# Redesigning a nanobody against arsenate reductase

The target is arsenate reductase (glutaredoxin) from the FCB group of bacteria.

Target sequence: MIKIYHNSRCGKSRECLAFLEDSGKEFEVIKYLENVPTLNELKSIIEKLNIKPIELVRQKEKIWIENFKNKTMSEDEIIQAMISSPILIERPIIVNGNKAVIARPLENALTIL

Starting nanobody, numbered sequentially along the chain: EVQLVESGGGLVQPGGSLRLSCAASGSTSSFDVKAWYRQAPGKGRELVAGIAESGIALYADSVKGRFTISRDNAKNTLYLQMNSLRPEDTAVYYCAFYFREDDRDGSIRYWGQGTLVTVSS

A model of the two together, with the target as the first chain:
């Protein structure tokens, strides 16, 4: 039921994973750089986060700056950019049923667990 | 390095109360969450309560309305007030502090050694 979208190279993602591991709750780890979300999966996550797609993008990434910054893009195009370059997806994301948070900071996890 | 030491455990009758303390010493690095966990004999560890720096708190359903997590930042101490105790609350209680990855030593979190709470007639 609970899913964490995880990047082991990210300190906030490691902190969040440790918290979930310690909690005793059942959860699944999605290494989204290796197992990239489908278009429908990412749309679902964004809907649960209740944000616009651009808010999930790591806009300081070189790939974003060089290839996508300053372009007029539809929401679907922004989502497709994240699927094509998953490093652009902000992390960690916790999904619990119909709710999701970006656990930056970790305290956001306290609102949906 | 941070060291966490729990105290306040003991034997108590059903319906009684205990206050657990978790004293932190060492580096005062920023934390995101402080939490209490418990592990009953033969069972896995479970989250009892967590508190953010902001004051937002989470409680396990089994303890809501009976337990209160709090902290005293001046004393660098985390508390768990446990009221209306039940036999099923019998466990070793642990505190944990979760720190940002980019703090000193690369540590993600620290654990205390645990304090035993026994609720029995």
């Amino acid at each position: 039921m609970i899913k964490i979208y995880h990047n082991s190279r990210c300190g906030k993602s490691r902190e969040c994973l440790a918290f979930l591991e310690d909690s005793g709750k059942e959860f699944e780890v999605i290494k989204y750089l290796e197992n990239v979300p489908t278009l429908n999966e990412l749309k679902s996550i964004i809907e649960k986060l209740n944000i616009k797609p651009i808010e999930l993008v790591r806009q300081k990434e070189k790939i974003w700056i060089e290839n996508f910054k300053n372009k007029t893009m539809s929401e679907d195009e922004i989502i497709q950019a994240m699927i094509s370059s998953p490093i652009l997806i902000e992390r960690p994301i916790i999904v619990n049923g119909n709710k999701a948070v970006i656990a930056r900071p970790l305290e956001n996890a306290l609102t949906i667990l | 390095e941070v060291q966490l030491v729990e105290s306040g455990g003991g034997l108590v009758q059903p319906g009684g109360s205990l206050r657990l303390s978790c004293a932190a010493s060492g580096s005062t690095s920023s934390f995101d969450v402080k939490a209490w966990y418990r592990q009953a004999p033969g069972k896995g560890r479970e989250l009892v309560a967590g508190i953010a720096e902001s004051g937002i708190a989470l409680y396990a359903d089994s303890v809501k309305g009976r337990f209160t997590i709090s902290r005293d930042n001046a004393k660098n101490t985390l508390y768990l007030q446990m009221n209306s105790l039940r036999p099923e609350d019998t466990a070793v209680y642990y505190c944990a502090f979760y720190f940002r990855e980019d703090d000193r030593d690369g540590s993600i979190r620290y654990w205390g050694q645990g304090t035993l709470v026994t609720v029995s007639s």

All structures and binding effects described here were inferred by computation, and none was measured.

## Step 1: L58I + Y98D

Together, L58I + Y98D were predicted to diminish binding sharply, and the starting design remained the incumbent. The binder's Tyr98, in CDR3, had lain against target Phe19, Asp22 and Leu106 and hydrogen-bonded to Asp22, while Leu58 in CDR2 touched target Leu110 and Leu113. The variant had no reliable pose. Aspartate would remove the ring and bring negative charge near Asp22, a plausible cause of the loss.

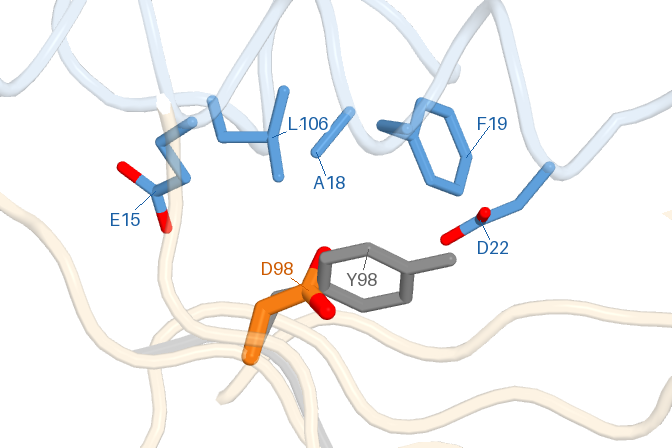
Y98D laid onto the earlier pose near target Glu15, Ala18, Phe19, Asp22 and Leu106, with the old side chain gray, the new one orange and target residues blue. In every panel, a dashed line is a polar contact in that particular model; the text follows the consensus of the predictions, so the two can differ.

## Step 2: Y98E + F99Y + I108F

With Y98E + F99Y + I108F, all in CDR3, predicted binding was greatly reduced, and no convincing complex emerged. Glutamate again put an acid where the binder's Tyr98 had met target Asp22, suggesting the same repulsion. However, binder Ile108 had rested on target Arg14 and Glu15, and Phe99 had grazed Glu15, so their replacements may have contributed.

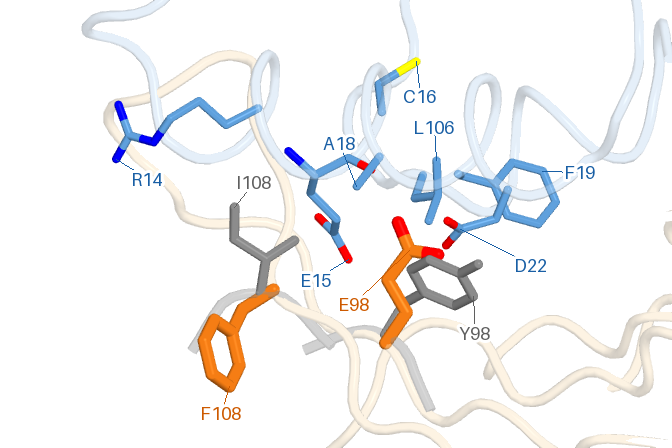
Y98E and I108F laid onto the earlier pose, with target Arg14, Glu15, Ala18, Phe19, Asp22 and Leu106.

## Step 3: A52Y + F99R

The pair A52Y + F99R was predicted to be strongly deleterious. The binder's Ala52, in CDR2, had sat against target Glu107, where a tyrosine might not fit. Phe99 had hardly reached the target, but could help support CDR3 in a way arginine cannot. With no dependable pose, both explanations stayed tentative.

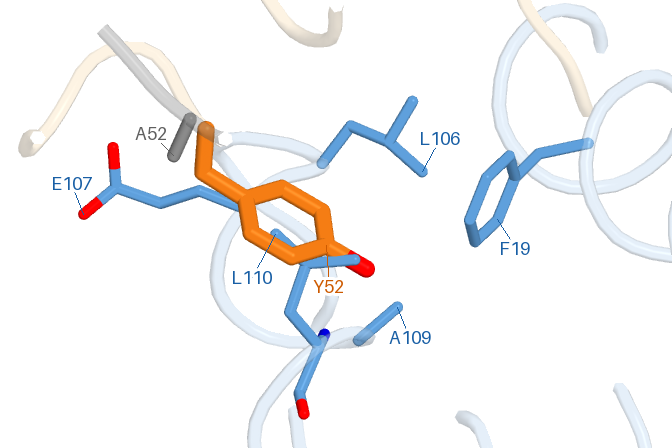
A52Y laid onto the earlier pose, near target Phe19, Leu106, Glu107 and Leu110.

## Step 4: S54R + L58I

The modelled interaction got weaker with S54R + L58I. At binder position 54, serine's hydrogen bond to target Glu107 gave way to an arginine salt bridge. Ile58 still touched target Leu110 but lost Leu113, perhaps because isoleucine branches closer to the backbone than leucine. A new salt bridge was therefore no guarantee of a better design.

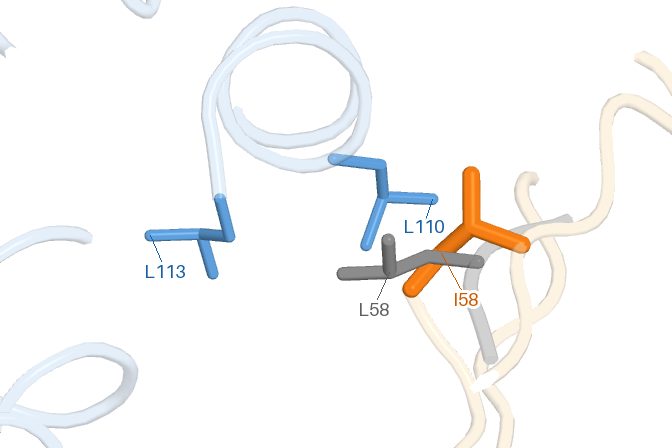
L58I beside target Leu110 and Leu113.

## Step 5: G50Y + A52M

G50Y + A52M was predicted to weaken binding severely. The binder's Gly50 had just brushed target Leu110, and Ala52 had touched Glu107. The variant could not be placed with confidence. Two large side chains probably crowded a spot where CDR2 approached the target helix closely.

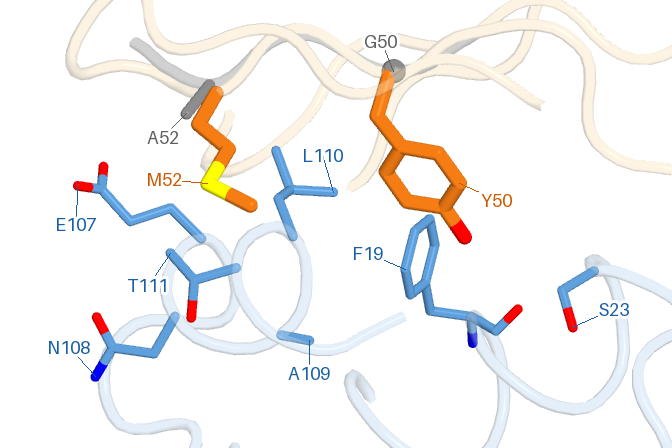
A52M and G50Y laid onto the earlier pose, near target Phe19, Ser23, Glu107, Leu110 and Thr111.

## Step 6: A52G + G106E

Predicted binding was improved by A52G + G106E, and this variant became the incumbent. Binder Gly52 only skimmed target Glu107 and Leu110, but its neighbors gained contacts: the backbones of Glu53 and Ser54 hydrogen-bonded to Glu107, and Ile56 settled on target Thr111. Removing the methyl group may have let CDR2 move closer. Binder position 106, in CDR3, had no lasting target contact before or after, though an indirect contribution remained possible.

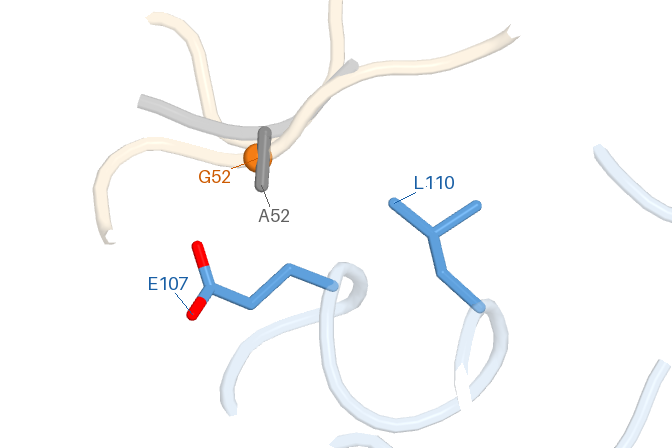
A52G next to target Glu107 and Leu110.

## Step 7: G52P + D103W

Introducing G52P + D103W was predicted to diminish binding greatly. The nanobody adopted a different pose, in which Pro52 touched target Leu110. Binder position 103 in CDR3, previously without a stable contact, now laid its tryptophan on target Leu49, Val101, Ile102 and Asn108 and hydrogen-bonded to the Leu49 backbone. Proline may have distorted CDR2, or the exposed tryptophan may have favored another surface.

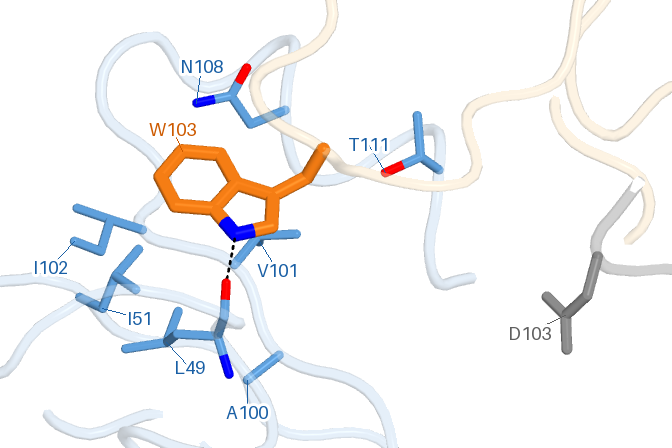
D103W, with the old binder laid onto the new pose, near target Leu49, Val101, Ile102 and Asn108.

## Step 8: E53R + F99Y + R100F

After E53R + F99Y + R100F, the modelled interaction got much weaker. Binder Arg53 kept the backbone hydrogen bond to target Glu107, but the pose shifted. Position 100 in CDR3 went from brushing target Lys12 and Glu15 to resting on Pro105, and Tyr99 lost its faint touch on Glu15. Binder Leu58 gained target Phe19, while Ile108 let go of Glu15 and Trp111 of Asp22. No single mutation could be blamed for the shift.

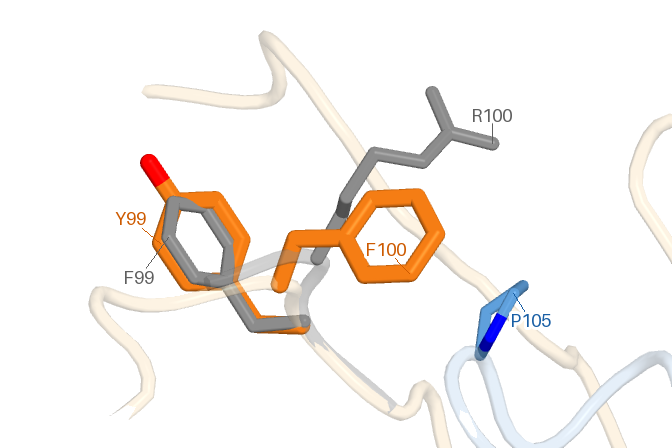
R100F and F99Y, with the old binder laid onto the new pose, shown with target Pro105.

## Step 9: E53R + F99Y + S107P

The combination E53R + F99Y + S107P left predicted binding far below the incumbent's, with no trustworthy pose. Binder Glu53 had bonded to target Glu107 through its backbone, and Ser107 in CDR3 had lacked a consistent contact, so the old contacts explained little. Every variant so far that replaced binder Phe99 had fared badly, hinting at a structural role, although each carried other mutations.

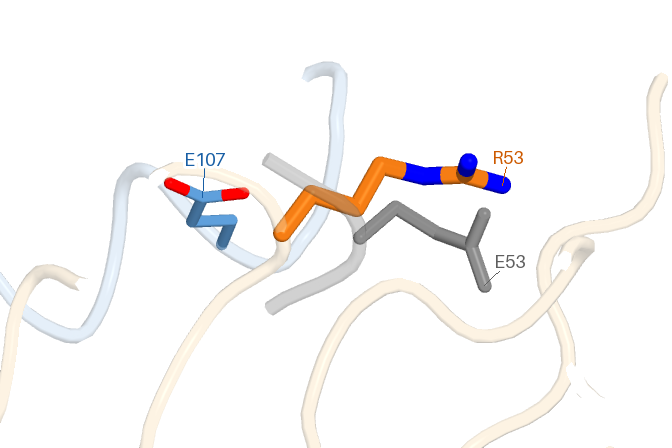
E53R beside target Glu107.

## Step 10: E53R + I108Y

E53R + I108Y was predicted to be highly deleterious. The nanobody docked differently, and neither position held on to the target. Binder residue 53 lost its bond to Glu107, and residue 108 left Arg14 and Glu15. As with phenylalanine in step 2, an aromatic ring may have been too bulky in place of Ile108.

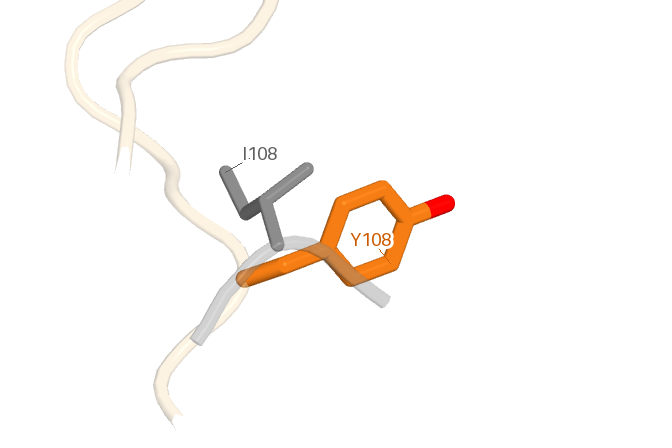
I108Y, with the old binder laid onto the new pose and no target residue close enough to draw.

## Step 11: A57I + R100F

A57I + R100F was predicted to strengthen binding, and both mutations were carried forward. Where binder Arg100 had only brushed target Lys12 and Glu15, Phe100 lay against both and against Gly11. A flat ring suits the exposed backbone at a glycine and the carbon stems of long side chains. Binder Asp105 gained hydrogen bonds to the target's Gly11 backbone and Arg14, and Ile56 reached Leu110, although binder Asp32 lost contacts with target Pro105, Leu106 and Glu107.

Binder Ile57, like the alanine before it, had no regular target contact. Phe100 thus looked the likelier contributor, though step 8 showed that its value depended on context.

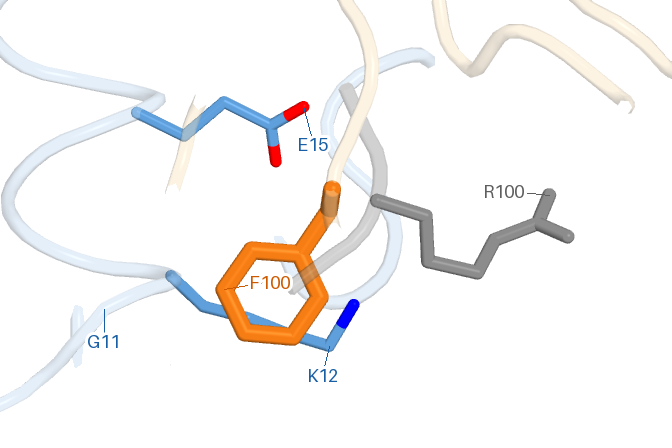
R100F with target Gly11, Lys12 and Glu15.

## Step 12: G55N + F100R

Predicted binding was reduced by G55N + F100R. Restored to position 100, the binder's arginine only grazed target Glu15 and Pro105. Binder Asp105 lost its bonds to Gly11 and Arg14, and Val33 lost Phe19, though Ile108 regained Arg14. Asn55 in CDR2 touched target Glu107 as lightly as glycine had. This partial reversal supported the idea that Phe100 helped seat CDR3.

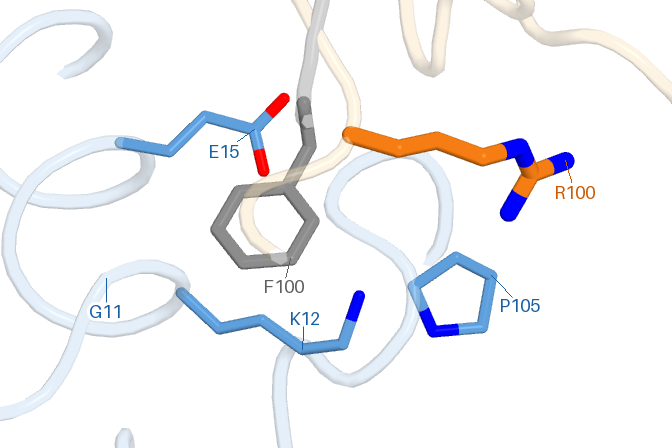
F100R with target Gly11, Lys12, Glu15 and Pro105.

## Step 13: F100L + R109D

With F100L + R109D, the modelled interaction got far weaker and no credible pose remained. The binder's Arg109, in CDR3, had touched target Ala18 and formed a salt bridge with Asp22, so aspartate would turn attraction into repulsion. Leucine may also have covered target Gly11, Lys12 and Glu15 less well than the ring.

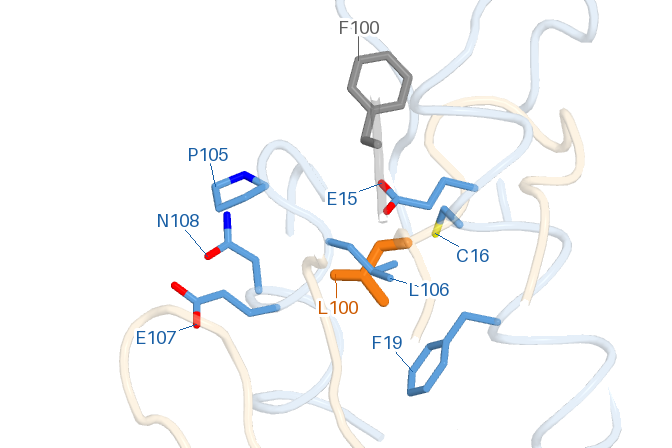
F100L laid onto the earlier pose, near target Glu15, Phe19, Pro105 and Leu106.

## Step 14: V33F + G52R

V33F + G52R was predicted to weaken binding drastically. The binder's Val33, in CDR1, had nestled among target Phe19, Leu106, Glu107 and Leu110, with Gly52 close to the last two. The variant found no well-defined placement. Both replacements probably needed more room than was available, consistent with the other larger residues tried at position 52.

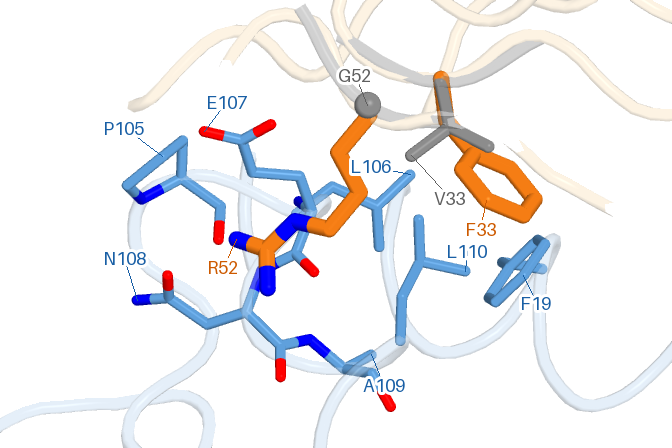
V33F and G52R laid onto the earlier pose, near target Phe19, Leu106, Glu107 and Leu110.

## Step 15: S54D + G55A

The mutations S54D + G55A were predicted to diminish binding. Binder Asp54 kept the backbone hydrogen bond to target Glu107, but lost serine's side-chain bond and set one negative charge beside another. Ala55 still made only glancing contact with Glu107. The repulsion may have outweighed a new salt bridge between binder Asp32 and target Lys12.

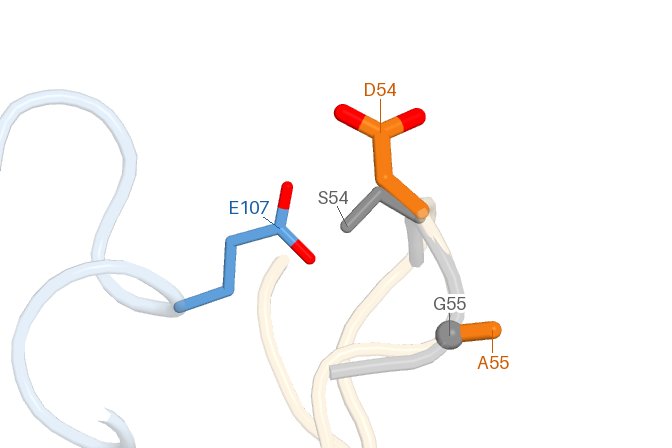
S54D and G55A beside target Glu107.

## Step 16: Y98H + F100S

Y98H + F100S was predicted to be deleterious. Binder His98 stayed on target Phe19 and Leu106 but no longer reached Asp22, and Ser100 traded the ring's broad contact for a hydrogen bond to Lys12. Binder Asp105 lost its bond to Gly11, and Arg109 stopped packing against Asp22. The smaller side chains apparently covered too little of the helix.

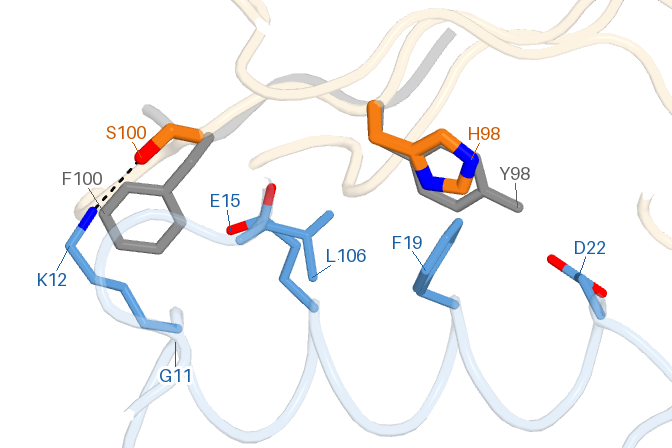
Y98H and F100S with target Gly11, Lys12, Glu15, Phe19, Asp22 and Leu106.

## Step 17: G50A + I56M

For G50A + I56M, predicted binding was reduced. Binder Ala50 made fuller contact with target Leu110, whereas Met56 lost that residue and kept only Glu107 and Thr111. The added methyl may have held CDR2 away, or flexible methionine may have fitted less snugly than isoleucine.

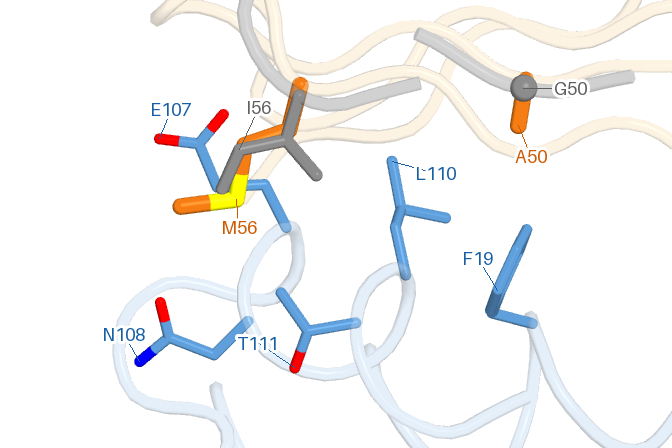
I56M and G50A near target Phe19, Glu107, Leu110 and Thr111.

## Step 18: F31A + E53R + S107P

F31A + E53R + S107P was predicted to boost binding, making this variant the incumbent. Binder Ser107 had by now come to touch target Glu15, and proline extended that contact to Gly11 and Arg14, perhaps while stiffening CDR3. Salt bridges formed from binder Glu106 to target Arg14 and from binder Asp32 to target Lys12. Arg53 kept the backbone bond to target Glu107, and position 31 in CDR1 still had no persistent contact.

E53R and S107P had both appeared in step 9, so their effect seemed to depend on the surrounding sequence, which here included Phe99 and Phe100.

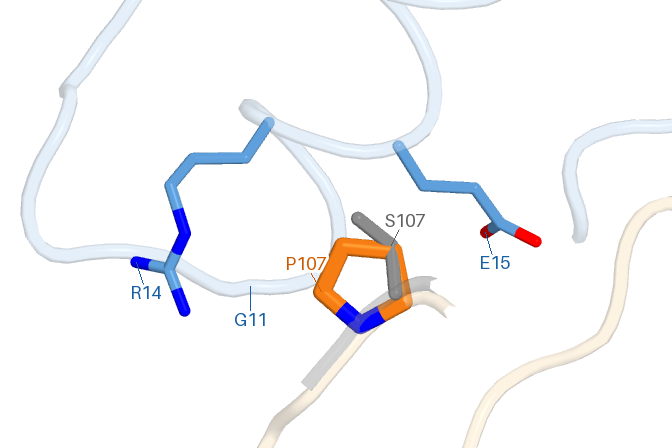
S107P with target Gly11, Arg14 and Glu15.

## The resulting design

The best design came from step 18 and carried F31A + A52G + E53R + A57I + R100F + G106E + S107P. Its interface was modelled with confidence, and its predicted binding was far stronger than at the start.

Final sequence: EVQLVESGGGLVQPGGSLRLSCAASGSTSSADVKAWYRQAPGKGRELVAGIGRSGIILYADSVKGRFTISRDNAKNTLYLQMNSLRPEDTAVYYCAFYFFEDDRDEPIRYWGQGTLVTVSS

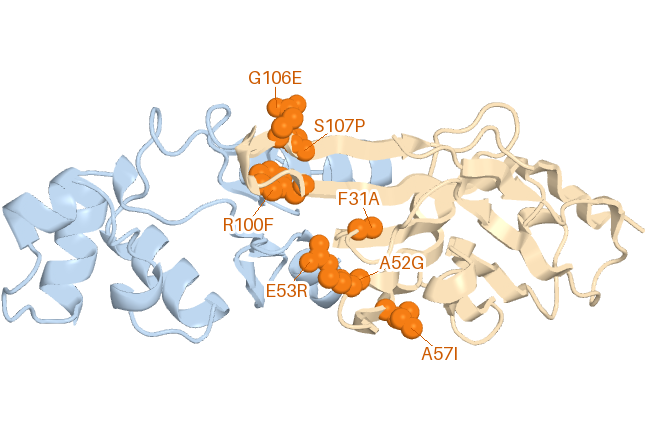
The whole final complex, with the target pale blue, the binder pale orange and side chains that differ from the start as orange spheres.

## What this target wants from a binder

The predictions favored a close fit against two target helices. On the first, Gly11, Lys12, Arg14 and Glu15 suited the binder's Phe100 and Pro107, flanked by the acidic Asp32, Asp105 and Glu106. Farther along, target Asp22 paired with the positive charges of binder Arg45 and Arg109 and a hydrogen bond from Tyr98, whose ring also covered target Phe19 and Leu106. Framework residues Tyr37 and Trp111 rested on Asp22, and Leu47 bonded backbone to backbone with target Ser23.

On the second helix and just beyond it, target Leu106, Leu110, Thr111 and Leu113 favored moderately sized hydrophobic partners: binder Val33, Ile56 and Leu58. Target Glu107 was best served by the CDR2 backbone and the Ser54 hydroxyl, with glycines at binder positions 50 and 52 leaving room.

The predictions argued against acids facing target Asp22 or Glu107, bulky residues at binder positions 33, 50, 52 and 108, and replacing the rings at 98, 99 and 100. Because mutations were always tested in groups, these preferences remain inferences about individual positions.